Designing a minibinder against a GrpB family protein

The target was a GrpB family protein from Actinomycetota. Its site combined a largely hydrophobic stretch of beta strands with neighbouring loops and helices bearing charged and polar side chains.

Target sequence: MDEPARYPVDGLVAYDDTWPSQFEAARGGLVAVLGPAWTVEHIGSTAVPGLLAKPVIDLAVRIAPDAALAAYDDALASAGWLQVGSSVSSHGVRMRLEGAVRTHIAHFFPAEAWDTAHQHLFVAWLRAHDEDRRRYAELKQTLWADGTWGRTYTAAKGAFVQEVVDRARADLGLPPVSVADKP

Starting binder, 64 residues: MTLQELLQLVKEFIEERKDLSDEEKEEAFLEEFEDLKEKGEITEKQFEQARVIFQTLVFDTNGY

Folding the sequences together gives this model.
């Protein structure tokens, strides 16, 4: 693709074998701030070996039972986690920057929503199903080559994510749910 | 301007334009923040940080 997209802040890159260790370093830092009752898992495309991705580590964090995320605002800020917020029903989104480069996004879920979070099912499915993993890679490459970014890129990915989550839930005997809202 | 102040500026910018489409918000964002940079009210680094903050707030919210 020869036409630069006007507004991308991250490009698509080949899977980087260091992404799991980058996740583990971030998880360790978060647990040091939050405590061991807060579960941290690797989500998003960087959590799927072999899958091209934006080089941004997505983390899912289960808020400890009886904890309030807001009580940790100062500690998280001091550890470099900017509170960027959420557009819809999600509880918290924080981001790390190195200079002007986005490196990590942490997504905080209340404990009661954790077991049904679509992000975990999506990652688990792609790790186990080569065909859908290849389909996702091809979709992202096509969108990138066509100069598709922003809301349209996110919407096209959303349709694919819905399809995969539907398969994963059907495989578990669970009714379908919409992936448009966070759990 | 601190990074926290820049974050707040971008958040307020988006809220003031909540009725615009995401694409219209982005066009307005670039125009206004490029003007701030040209006037010297933010640095080039701060402009790029604001772009990343904007994209995270508006486009990249789902963790997929």
């Amino acid at each position: 693709m020869d036409e630069p997209a006007r507004y991308p802040v991250d490009g698509l890159v080949a899977y980087d074998d260091t992404w799991p260790s980058q996740f583990e370093a971030a998880r360790g830092g978060l647990v040091a701030v939050l405590g061991p009752a807060w579960t941290v898992e690797h989500i998003g495309s960087t959590a799927v070996p072999g899958l091209l991705a934006k080089p941004v580590i997505d983390l899912a964090v289960r808020i400890a039972p009886d904890a309030a995320l807001a009580a940790y605002d100062d500690a998280l800020a001091s550890a470099g986690w900017l509170q960027v917020g959420s557009s819809v029903s999600s509880h918290g989104v924080r981001m790390r920057l190195e200079g002007a480069v986005r490196t990590h996004i942490a997504h905080f879920f209340p404990a009661e929503a954790w077991d049904t979070a679509h992000q975990h099912l999506f990652v688990a499915w792609l790790r186990a199903h080569d065909e859908d993993r290849r389909r996702y890679a091809e979709l992202k490459q096509t969108l990138w080559a066509d100069g598709t970014w922003g809301r349209t890129y996110t919407a096209a990915k959303g349709a694919f994510v819905q399809e995969v989550v539907d398969r994963a839930r059907a495989d578990l005997g669970l009714p379908p749910v919409s992936v448009a809202d966070k759990p | 301007m601190t990074l926290q102040e820049l974050l707040q500026l971008v958040k307020e910018f988006i809220e003031e334009r909540k009725d615009l489409s995401d694409e219209e918000k982005e066009e307005a964002f670039l125009e206004e923040f490029e003007d701030l940079k040209e006037k010297g009210e933010i640095t080039e680094k701060q402009f790029e940080q604001a772009r990343v903050i904007f994209q995270t707030l508006v486009f990249d919210t789902n963790g997929y």

None of these binders was made or assayed, so every structure and outcome here is a computed prediction. Each design was built on, and compared with, the best one so far, called the baseline.

Design 1. Binder leucine 30 to alanine, in helix 2, shortened a side chain that only grazed the target's Arg6. The ranking was essentially unchanged, and the baseline stayed. Ala30 had no lasting target contact, which suggests the leucine had contributed little.

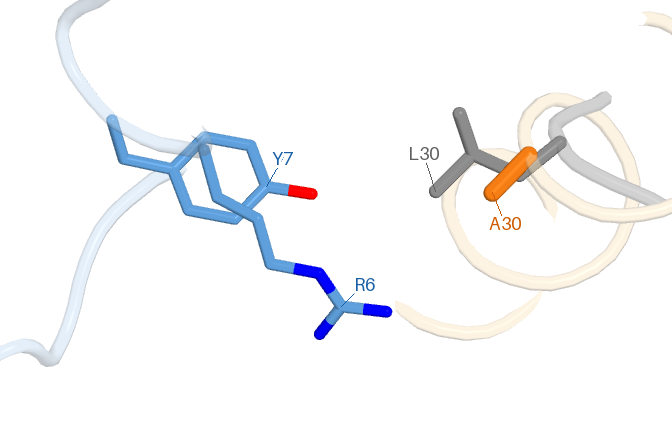
Leucine 30 to alanine near target Arg6 and Tyr7, with the old side chain gray, the new one orange and target residues blue. These views use one predicted model apiece and draw its polar contacts as dashes; the discussion ignores those that don't recur across predictions.

Design 2. Leucine 7 to serine came with threonine 56 to arginine. Leu7, in helix 1, had rested on target Val84. Thr56, in helix 3, had packed against target Val84, Met95 and Ile105 and hydrogen-bonded to Arg102. This design ranked far worse and was dropped. The binder shifted, Ser7 lost contact, and Arg56 merely brushed target Val93 and Met95. A long cation probably fitted poorly among hydrophobic residues beside another arginine, though the two replacements were not separated.

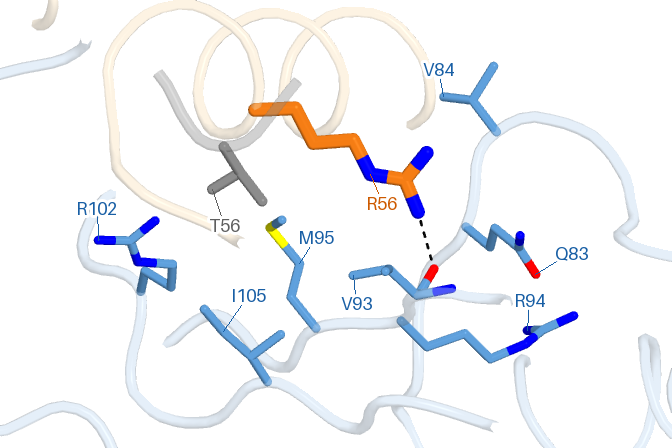
Threonine 56 to arginine among target Val84, Val93, Met95, Arg102 and Ile105.

Design 3. Glutamate 23 to aspartate was paired with glycine 63 to arginine. Glu23 had barely reached target Arg151, while Gly63, in the binder's tail, had skimmed residues including target Asp58 and His107. The pair ranked better and became the baseline. Asp23 formed a salt bridge with Arg151, and Arg63 packed on His107 and formed another with target Asp181. Matching charges plausibly helped, but neither replacement can be credited alone.

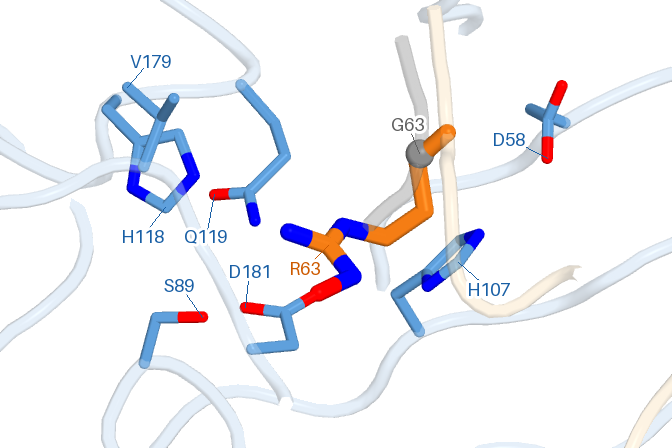
Glycine 63 to arginine near target Asp58, His107 and Asp181.

Design 4. Leucine 3 to valine trimmed a residue lying on target Leu82 and Leu97. It ranked about level with the baseline and was set aside. Val3 touched only Leu82, so the reach to Leu97 seemed dispensable.

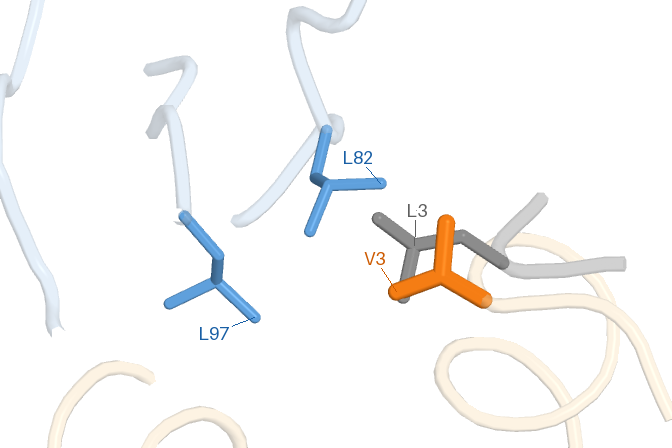
Leucine 3 to valine beside target Leu82 and Leu97.

Design 5. Leucine 7 to histidine altered a side chain that now sat on target Leu82. The ranking held steady, leaving the baseline in place. His7 packed on target Leu82 and Gln83 and hydrogen-bonded to the Gln83 backbone, while binder Lys11 lost its own bond to that backbone. The exchange may have evened out.

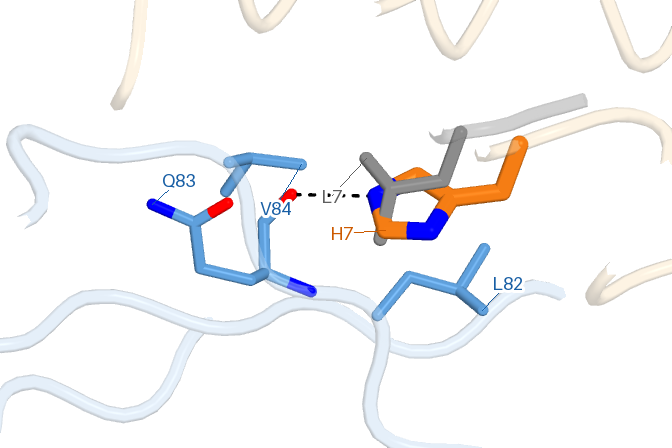
Leucine 7 to histidine beside target Leu82, Gln83 and Val84.

Design 6. Leucine 57 to isoleucine reshaped a helix 3 residue that leaned on target Val84. The design ranked better and took over as the baseline. Ile57 still touched Val84. Nearby, binder Val52 gained contact with target Met95 as binder Ile53 lost it, and binder Tyr64 picked up target Gln119. Branching closer to the backbone may have seated the helix more snugly, although the contacts gave no clear explanation.

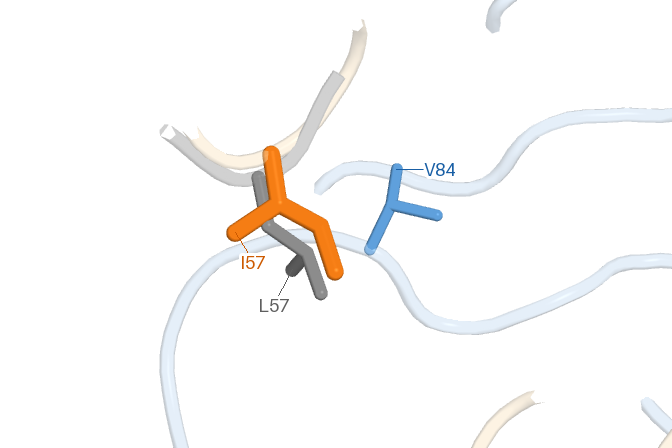
Leucine 57 to isoleucine against target Val84.

Design 7. Glutamine 55 to tyrosine accompanied tyrosine 64 to asparagine. Gln55 had packed on the target's Tyr7. The terminal Tyr64 had packed on target His118, Gln119, Phe122 and Val161, hydrogen-bonding to His118 and, through its backbone, to target Ser45 and Tyr136. The ranking hardly moved, and neither replacement was kept. Tyr55 spread across target Tyr7, Arg102 and Trp149, while Asn64 retained only the His118 bond and Val161 packing. Either a gain offset a loss, or neither position mattered much.

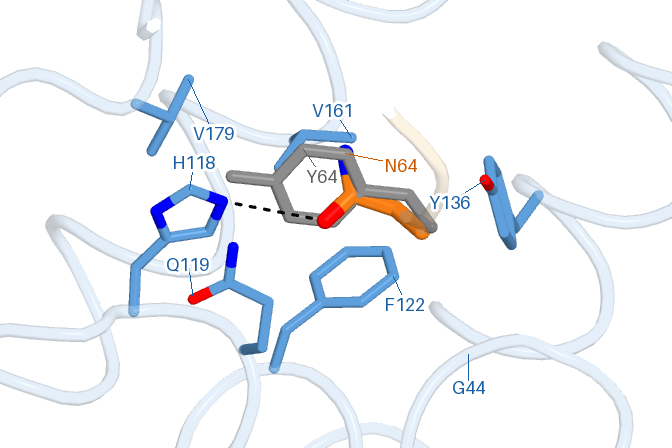
Tyrosine 64 to asparagine near target His118, Gln119, Phe122, Tyr136 and Val161.

Design 8. Glutamine 4 to asparagine shortened a residue in faint contact with target Ala77, Trp81 and Leu82. It ranked much the same, and the baseline stood. Asn4 still grazed Ala77 and Leu82, as might be expected of a similar amide at the rim.

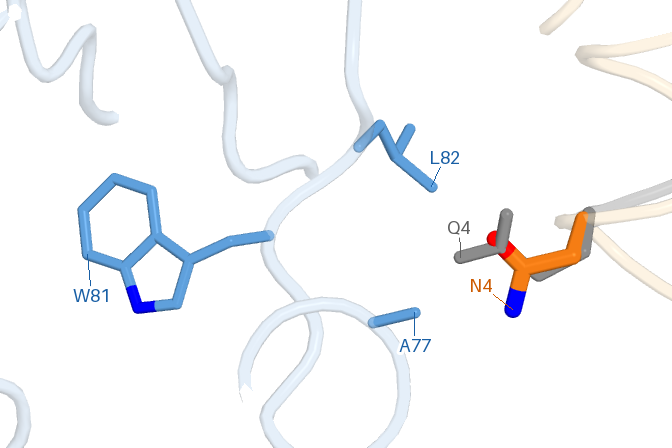
Glutamine 4 to asparagine near target Ala77, Trp81 and Leu82.

Design 9. Tyrosine 64 to glycine removed the ring lying against target His118, Gln119, Phe122 and Val161. This ranked about even with the baseline, which was retained. Gly64 scarcely touched target Ile43 and Gln119, and binder Asp60 lost its salt bridge to target Lys54. For all its contacts, the tyrosine apparently added little to predicted binding, perhaps because a chain end is costly to hold still.

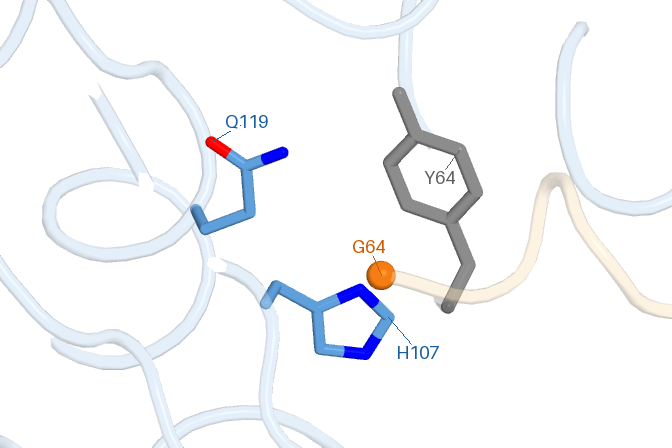
Tyrosine 64 to glycine near target His107 and Gln119, with the old binder laid onto the new pose.

Design 10. Asparagine 62 to histidine changed a tail residue hydrogen-bonded to target Asp58. No real difference in ranking followed, so Asn62 stayed. His62 kept that bond, packed on target Val56 and Ile105, and bonded through its backbone to target His107. The ring seemed to fit, but its extra contacts brought no evident benefit.

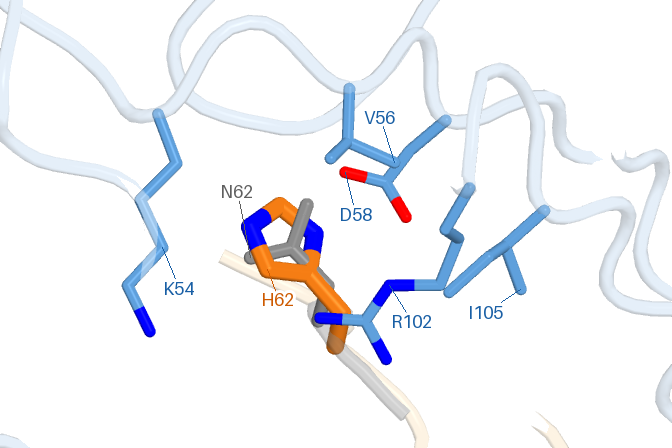
Asparagine 62 to histidine near target Val56, Asp58 and Ile105.

Design 11. Lysine 45 to leucine was combined with tyrosine 64 to glycine. Lys45 had rested on target Gly99, and Tyr64 against the helical patch around target Phe122. The combination ranked on a par with the baseline and was not adopted. Leu45 still met Gly99, Gly64 had no stable contact, and the binder shifted. Neither the lysine's charge nor the ring appeared essential.

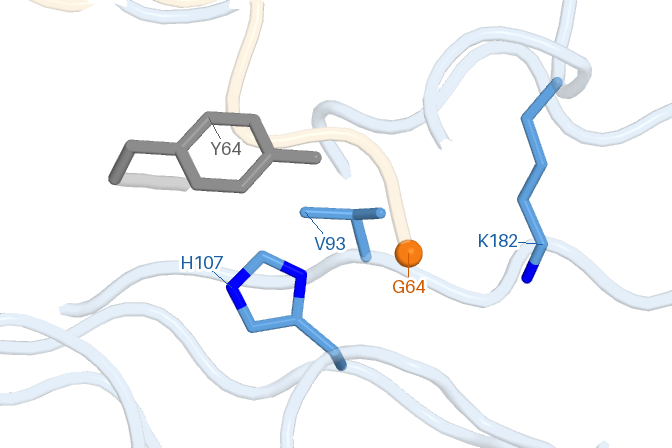
Tyrosine 64 to glycine with target Val93, His107 and Lys182, the old binder laid onto the new pose.

Design 12. Tyrosine 64 to phenylalanine removed the hydroxyl from the residue that hydrogen-bonded to target His118. Its ranking roughly matched the baseline's, and tyrosine remained. Phe64 lost that bond but preserved the ring packing and backbone bonds to target Ser45 and Tyr136, consistent with a permissive position.

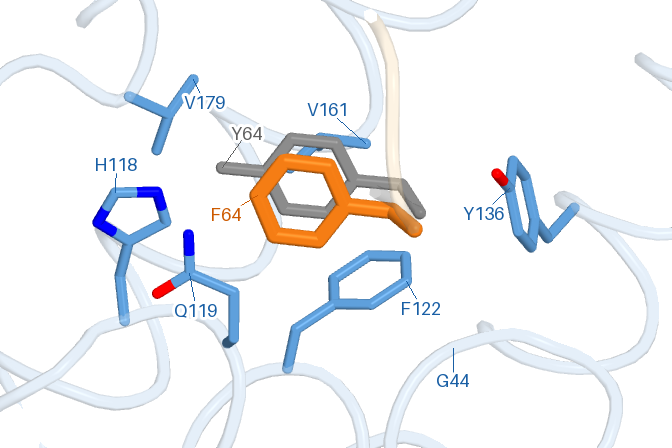
Tyrosine 64 to phenylalanine near target His118, Gln119, Phe122, Tyr136 and Val161.

Design 13. Leucine 7 to alanine cut back the side chain on target Leu82. The design ranked neither better nor worse, and the baseline carried on. Ala7 still touched Leu82, now joined by binder Gln4, so bulk seemed unnecessary here.

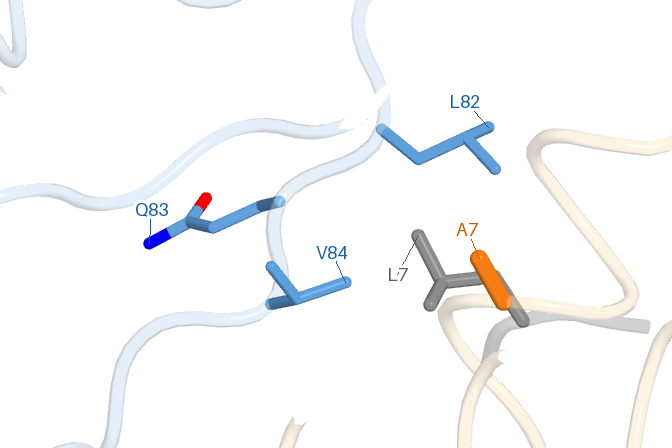
Leucine 7 to alanine beside target Leu82, Gln83 and Val84.

Design 14. Lysine 45 to serine shortened the helix 3 residue lying on target Gly99. With the ranking about the same, the lysine was kept. The binder's Ser45 made no steady contact, suggesting that touching this loop from here counted for little.

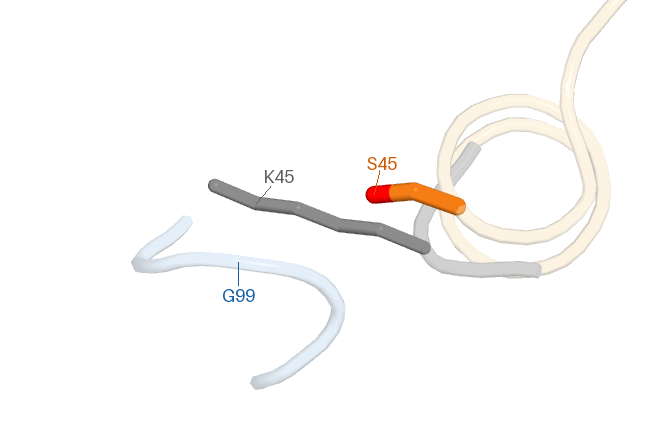
Lysine 45 to serine near target Gly99.

Design 15. Asparagine 62 to glycine deleted the side chain bonded to target Asp58. It ranked alongside the baseline without displacing it. Gly62 made a backbone hydrogen bond to target His107, which may have compensated, or the original bond may have been minor.

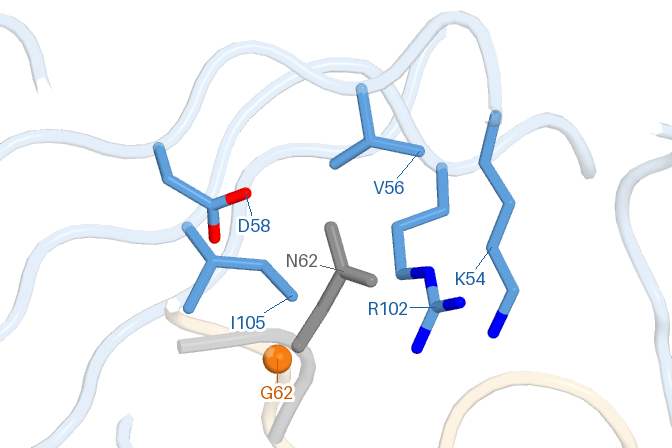
Asparagine 62 to glycine near target Val56, Asp58 and Ile105.

Design 16. Isoleucine 57 to phenylalanine went with asparagine 62 to phenylalanine. The old residues had packed on target Val84 and bonded to target Asp58, respectively. The result ranked worse and was discarded. Phe57 lay on target Val84 and Gly85, Phe62 barely met target His107, and binder Asp60 lost its Lys54 salt bridge. That bridge had also vanished harmlessly in design 9, so poor accommodation of one or both rings seemed the likelier cause.

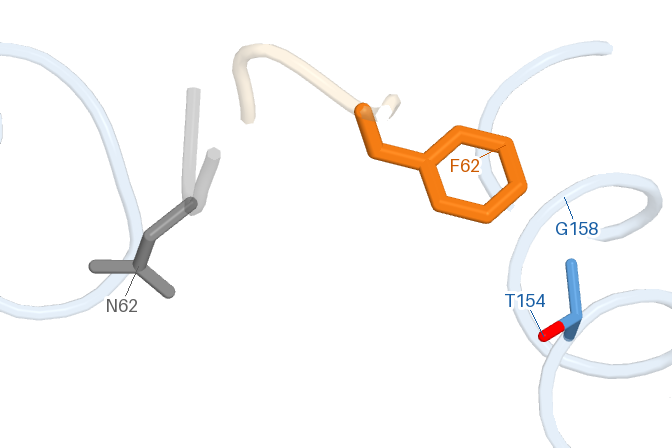
Asparagine 62 to phenylalanine with target Thr154 and Gly158, the old binder laid onto the new pose.

The best overall was design 6, carrying glutamate 23 to aspartate, glycine 63 to arginine and leucine 57 to isoleucine. It ranked far better than the start, and its interface was predicted with confidence.

Final sequence: MTLQELLQLVKEFIEERKDLSDDEKEEAFLEEFEDLKEKGEITEKQFEQARVIFQTIVFDTNRY

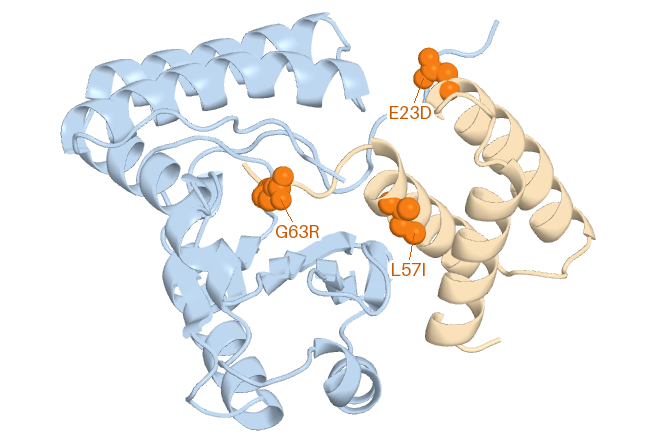
The final complex, with the target pale blue, the binder pale orange and side chains that differ from the start as orange spheres.

The predictions favored a binder whose helix 3 laid compact side chains, Val52, Ile53, Thr56 and Ile57, across target Leu82, Val84, Met95 and Leu97. Thr56 also hydrogen-bonded to target Arg102, and isoleucine outranked leucine at 57. Around this core, they favored the pairing of an acidic Asp23 facing target Arg151 with a long, basic Arg63 on target His107, although the Asp181 salt bridge was absent from the final model. Binder Asp60 paired with target Lys54 and Arg102 but was never varied.

Binder positions 3, 4, 7, 30, 45, 62 and 64 each accepted smaller side chains with little predicted effect. The combinations to avoid were arginine at 56 with serine at 7, and phenylalanine at both 57 and 62. Because 7 and 62 tolerated other replacements, charge or bulk at 56 and 57 was the more likely, though unproven, liability.